Q: The target is an antibiotic biosynthesis monooxygenase from Betaproteobacteria, possibly just one domain: MITATFIFDKKQFDDQFHALDKLIADAARASTDYLGEETWENPTSGRISTVYYWRTEIGLRELMVNPHHLEAKRRYSEWLSGYRVEIAKVLRCYGDGLLSSTVELSEMITTA

The starting nanobody is: EVQLVESGGGLVQAGGSLRLSCVASGIDISDNLMAWYRQPPGNERDWVATILGGSIAYADSVKGRFTVSRDNAKNTLYLQMNSLEPEDTATYYCWDYGRDIWGQGTLVTVSS

Predicted complex (target, then binder):
């Protein structure tokens, strides 16, 4: 399992951002490798972190070469005041099973 | 100083072939998302092709005729253009997605 973590400071989001974001989200959800996403916000700074979960790196790479993703990257400074992306391999996932999740991680979670 | 430098453009007859090169300096492009764009005379920049690892995407207008490759030892991105048509006449640019850096472009003119 691969995570792609998109960390950013929002400047402004307009109708063009939302239209492009929907096209990228639709492409991601069409992949059999896409497991879902979770969004976190730092309440002090307002910084946003969205963690995307992928079964394999192949699905992530196919999304990254998608023309809609490229267009969003070319225009990012219209919407963001800064960002970074962190791509990581998940070595293991465990917990007590009590956190609800919007991502397909059930087979990866080992109950302690 | 980070630079991308395209070369290999020129005048070619329809049906001919050219190989464009994009040499990077000051940045290692081995694992970077790289793209080719082209700007026909009097028109906007159009996406041509994108590469990230084993994932490659092509615009429909060039699919089967153009091939992207990368030589990590030479820090160079290539665009092999076969079966050239007059509609392929444009200035061709390489782009480093991660650093948002463009080359100066190389002109390709395809005569009938």
């Amino acid at each position: 399992m691969i995570t792609a973590t998109f960390i950013f400071d929002k400047k402004q989001f307009d109708d063009q951002f939302h239209a492009l974001d929907k096209l990228i989200a639709d492409a991601a959800r069409a992949s059999t490798d896409y497991l879902g996403e979770e969004t976190w916000e730092n309440p002090t700074s307002g910084r946003i972190s969205t963690v995307y979960y992928w079964r394999t790196e192949i699905g992530l790479r196919e999304l990254m070469v998608n023309p809609h993703h490229l267009e969003a990257k070319r225009r990012y400074s219209e919407w963001l005041s800064g960002y970074r992306v962190e791509i990581a391999k998940v070595l293991r996932c465990y917990g007590d099973g009590l956190l609800s999740s919007t991502v397909e991680l059930s087979e990866m979670i080992t109950t302690a | 100083e980070v630079q991308l430098v395209e070369s290999g453009g020129g005048l070619v007859q329809a049906g001919g072939s050219l190989r464009l090169s994009c040499v990077a300096s000051g940045i290692d492009i081995s694992d970077n998302l790289m793209a080719w764009y082209r700007q026909p005379p009097g028109n906007e920049r159009d996406w041509v092709a994108t590469i990230l690892g084993g994932s490659i995407a092509y615009a429909d207008s060039v699919k089967g005729r153009f091939t992207v490759s990368r030589d990590n030892a030479k820090n160079t991105l290539y665009l092999q253009m076969n079966s050239l048509e007059p509609e392929d006449t444009a200035t061709y640019y390489c782009w480093d997605y991660g650093r948002d850096i463009w080359g100066q472009g190389t002109l390709v003119t395809v005569s009938s």

Where do they meet?

A: On a helical patch of the target running from Arg61 to Arg74, which faces the nanobody's three CDR loops and part of its framework. Numbering is sequential along each chain, not by an antibody scheme. All structures and effects here come from a model's assessment of the interface, not from measurement. Each variant is compared with the template, the best design so far.

Q: What do Leu33→Gly and Tyr97→Leu do to the nanobody?

A: Leu33, in CDR1, rests against the target's Met64 and Leu70. Tyr97, in CDR3, contacts His69, Leu70 and Lys73, hydrogen-bonding to His69 and, through its backbone, Lys73. Computed binding goes down sharply, with no reliable placement. Both substitutions remove bulk, but their effects cannot be separated.

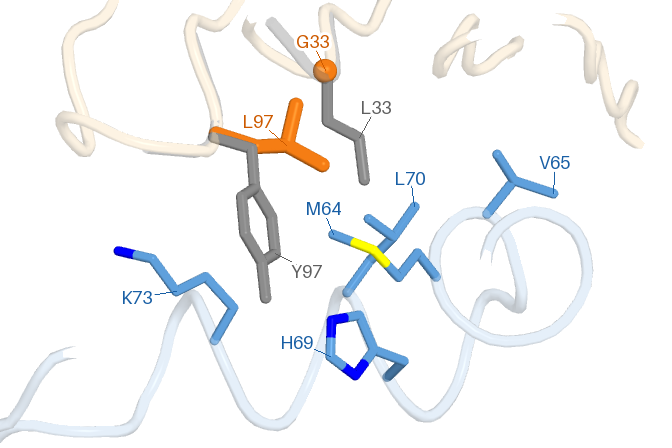
Leu33→Gly and Tyr97→Leu overlaid on the earlier pose, with old side chains gray, new ones orange, and target residues including Met64, His69 and Leu70 blue. Dashes in these pictures mark polar contacts in a single prediction; the text goes by what most predictions agree on, which may be fewer bonds.

Q: And Leu52→Phe with Tyr97→Phe?

A: Leu52, in CDR2, touches the target's Arg61 and Met64, while Tyr97 has its His69 hydrogen bond. The pair comes out ahead in the prediction and becomes the template. Phe52 keeps the same partners. Phe97 loses that bond and the Leu70 contact but retains His69 and Lys73, backbone bond included. The hydroxyl seems dispensable, though either substitution could explain the gain.

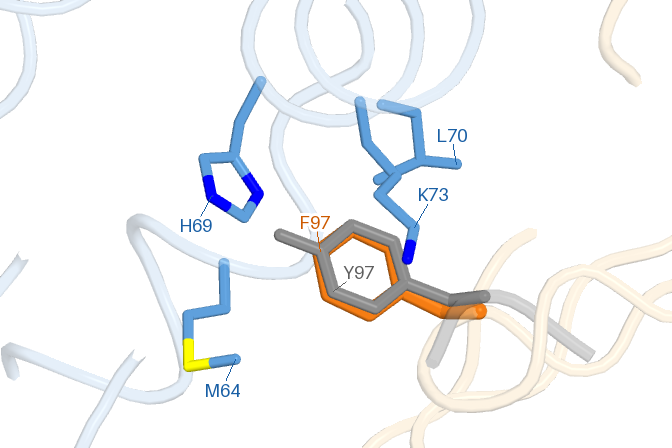
Tyr97→Phe beside the target's His69, Leu70 and Lys73.

Q: What about Leu33→Arg with Ser55→Ile?

A: Leu33 meets the target's Met64 and Leu70; Ser55, in CDR2, meets Arg61, Glu62 and Val65. This variant falls far behind in the prediction, its position uncertain. A charge among nonpolar residues could be responsible, as could crowding at 55.

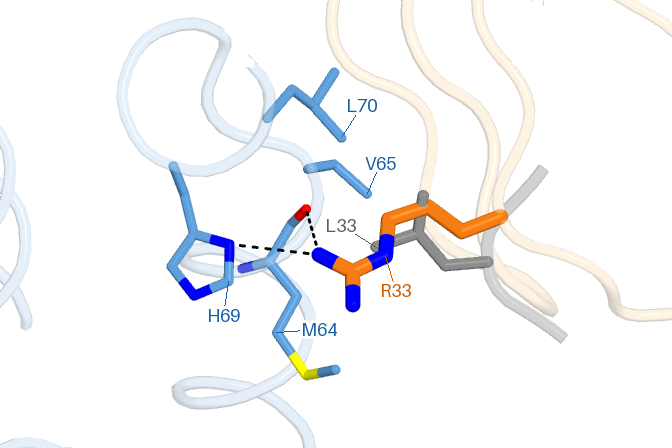
Leu33→Arg near the target's Met64 and Leu70.

Q: Leu33→Phe together with Phe97→Val?

A: These replace Leu33's contacts with the target's Met64 and Leu70, and Phe97's with His69 and Lys73. Computed binding goes down steeply, and no dependable complex emerges. Adding a ring at 33, removing one at 97, or both may spoil the fit.

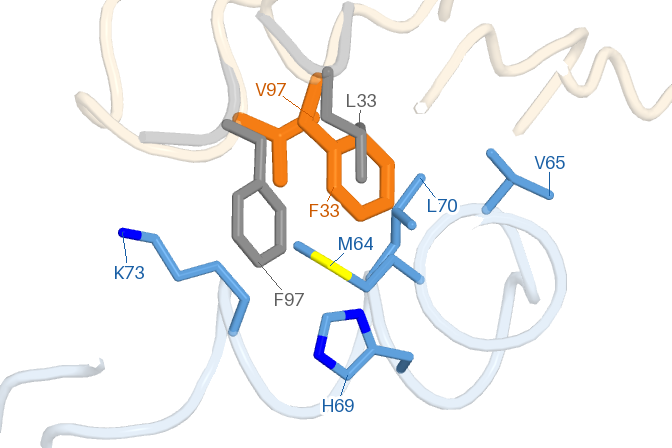
Leu33→Phe and Phe97→Val overlaid on the earlier pose, by the target's Met64, His69, Leu70 and Lys73.

Q: How does Asp100→Ile fare?

A: Asp100, in CDR3, only grazes the target's Lys73. The variant comes out far behind in the prediction, without a trustworthy placement. So faint a contact doesn't explain that; perhaps aspartate supports the loop's shape.

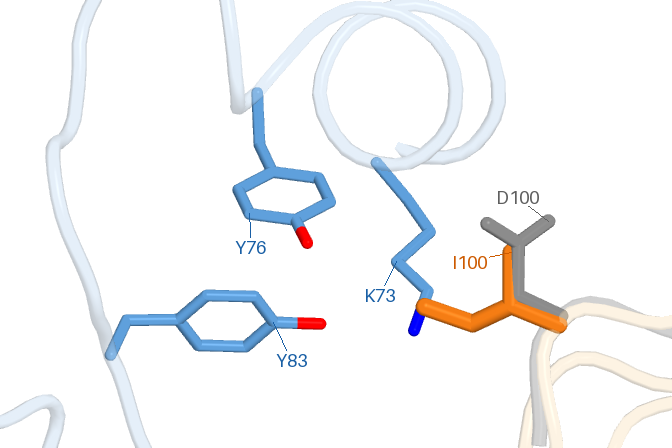
Asp100→Ile overlaid on the earlier pose, near the target's Lys73 and Tyr76.

Q: And Phe97→Ile alone?

A: Phe97 lies against the target's His69 and Lys73. Computed binding goes down a long way, and the model cannot settle the complex. Isoleucine is also hydrophobic, so the flat ring probably matters, consistent with the leucine and valine variants.

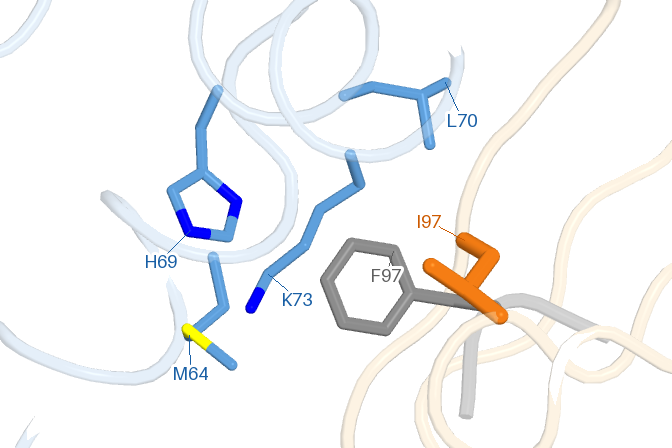
Phe97→Ile beside the target's His69 and Lys73.

Q: What happens with Leu33→Tyr?

A: Leu33 sits against the target's Met64 and Leu70. Tyrosine puts the design far behind in the prediction, with no clear docking position. This isolates position 33, suggesting that a large ring with a polar tip fits poorly there.

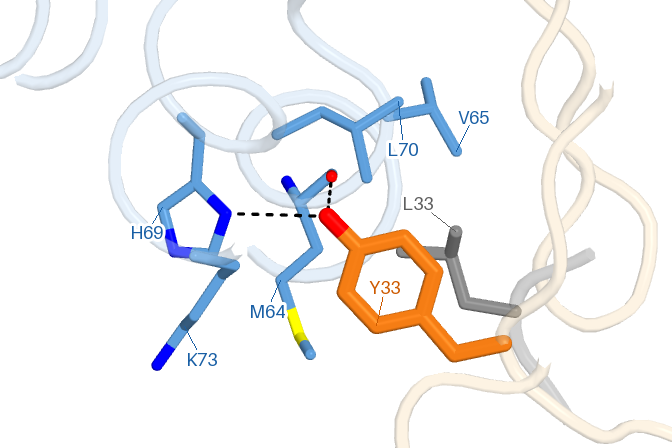
Leu33→Tyr among the target's Met64, Val65 and Leu70.

Q: Ser55→Ala?

A: Ser55 touches the target's Arg61, Glu62 and Val65. Computed binding goes up, making this the template. Alanine keeps all three neighbours, and its methyl group may suit Val65 and the carbon stretches of the charged side chains better than a hydroxyl.

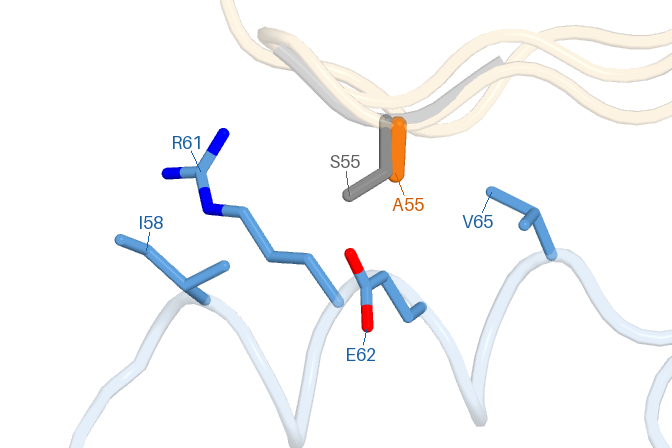
Ser55→Ala by the target's Arg61, Glu62 and Val65.

Q: What does Asp100→Ile do in this template?

A: Here Asp100 has no consistent contact with the target. Computed binding again goes down heavily, leaving the placement unresolved. An indirect role for aspartate remains plausible, but the contacts offer no explanation.

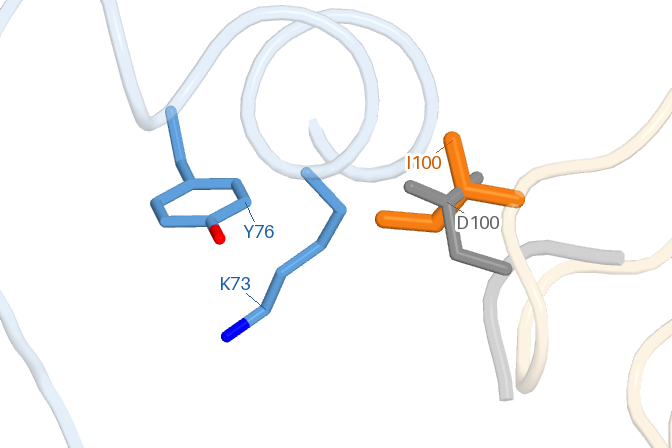
Asp100→Ile with the target's Lys73 and Tyr76.

Q: How about Ala55→Ser with Gly98→Asp?

A: Ala55 contacts the target's Arg61, Glu62 and Val65; Gly98, in CDR3, brushes Lys73. Computed binding stays about level, so the template stands. Both new residues keep those contacts, and the nanobody's Phe97 gains Met64. Aspartate near lysine might offset losing alanine, but no salt bridge appears.

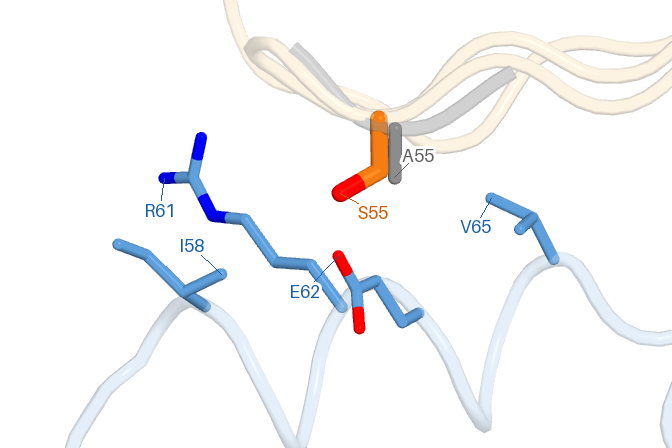
Ala55→Ser beside the target's Arg61, Glu62 and Val65.

Q: And Thr50→Ser?

A: Thr50, in CDR2, leans on the target's Val65 and Leu70. Serine comes out ahead in the prediction and is carried forward. It leaves Leu70, still touches Val65 and hydrogen-bonds to that residue's backbone, while the nanobody's Leu33 and Phe97 pick up Leu70. Dropping a methyl group probably lets the surfaces settle together.

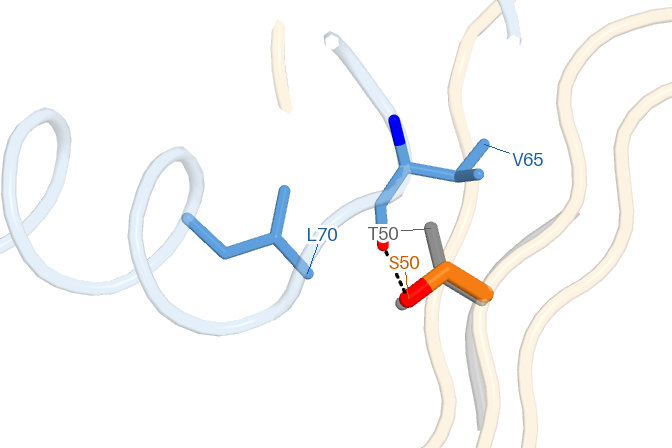
Thr50→Ser next to the target's Val65 and Leu70.

Q: What follows from Ser50→Leu?

A: Ser50 has that hydrogen bond to the target's Val65. Computed binding goes down drastically, with no credible arrangement. Leucine's side chain cannot form the bond and is probably too large.

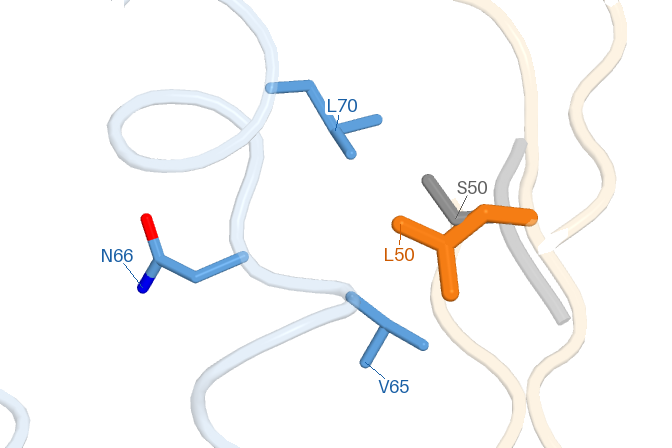
Ser50→Leu overlaid on the earlier pose, by the target's Val65, Asn66 and Leu70.

Q: And Leu33→Tyr with Ser50 in place?

A: Leu33 now touches the target's Met64, Val65 and Leu70. The variant lands far behind in the prediction, again lacking a reliable placement. The smaller residue at 50 apparently doesn't make room for tyrosine.

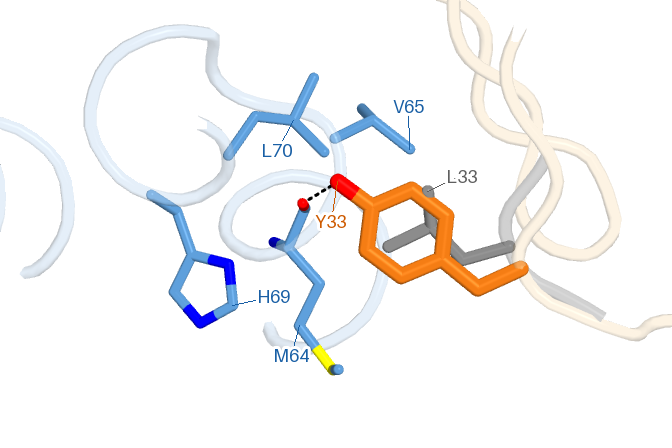
Leu33→Tyr facing the target's Met64, Val65 and Leu70.

Q: Leu33→Met with Ser50→Ala?

A: Leu33 covers that same nonpolar cluster, and Ser50 bonds to the target's Val65. Computed binding goes down greatly, and the complex is ill-defined. Losing leucine's branched shape, serine's hydroxyl or both could account for it.

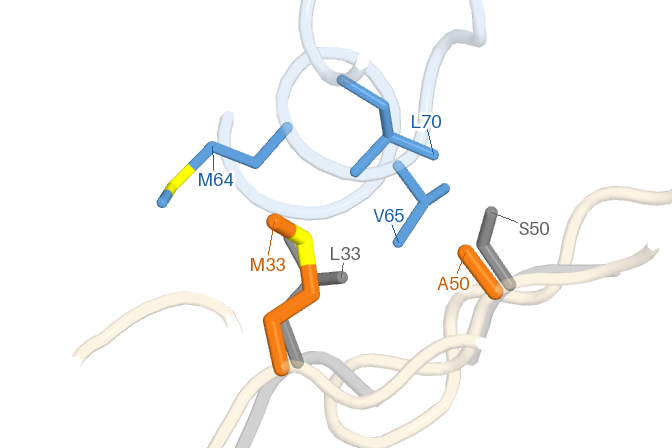
Leu33→Met and Ser50→Ala near the target's Met64, Val65 and Leu70.

Q: What about Ala55→Met?

A: Ala55 nestles by the target's Arg61, Glu62 and Val65. Methionine comes out behind in the prediction. It reaches the same residues and no others, so the extra length may only crowd them.

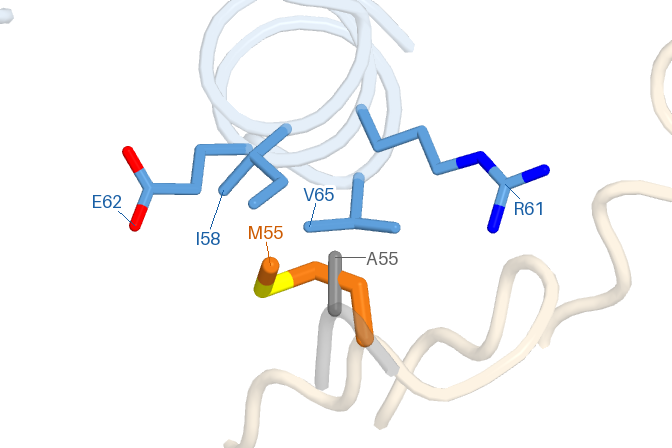
Ala55→Met against the target's Arg61, Glu62 and Val65.

Q: And Asp31→Trp?

A: Asp31, in CDR1, forms a salt bridge with the target's Arg61. Computed binding goes down. Tryptophan makes no lasting contact, so the likely cost is a charge pair lost with nothing in return.

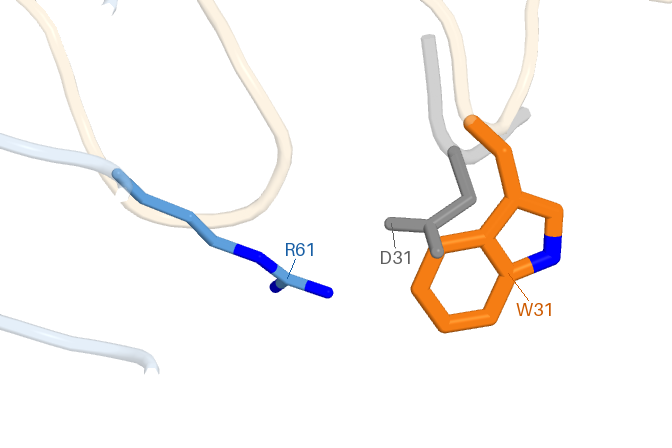
Asp31→Trp near the target's Arg61.

Q: Which design is best overall?

A: The one carrying Thr50→Ser, Leu52→Phe, Ser55→Ala and Tyr97→Phe. It comes out far ahead of the start in the prediction, with a confidently modelled interface: EVQLVESGGGLVQAGGSLRLSCVASGIDISDNLMAWYRQPPGNERDWVASIFGGAIAYADSVKGRFTVSRDNAKNTLYLQMNSLEPEDTATYYCWDFGRDIWGQGTLVTVSS

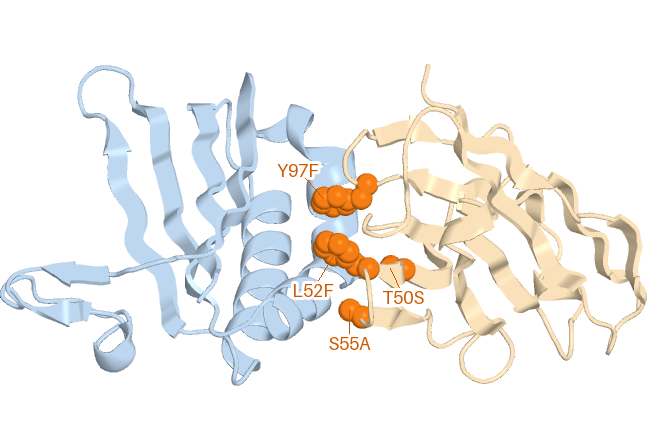
The whole final complex, target pale blue and nanobody pale orange, with side chains that differ from the start as orange spheres.

Q: So what does this target want from a binder?

A: The predictions favor a close, mostly nonpolar fit around the target's Met64, Val65 and Leu70. On the nanobody, that means leucine at 33, a small serine at 50 to bond with Val65's backbone, and alanine at 55. They also favor an aromatic ring at 97 against His69 and Lys73, and aspartate at 31 opposite Arg61. Phe52 fits against Arg61 and Met64, though its own contribution is never isolated.

The nanobody's Tyr37, Trp47, Ala57, Trp95 and Trp102 complete the interface, with Tyr37, Trp95 and Trp102 meeting the target's Arg74, but none is varied.

The predictions argue against bulk at 50 or 55, tyrosine at 33, an aliphatic replacement for the ring at 97, tryptophan at 31, and isoleucine at 100, even though Asp100 hardly meets the target.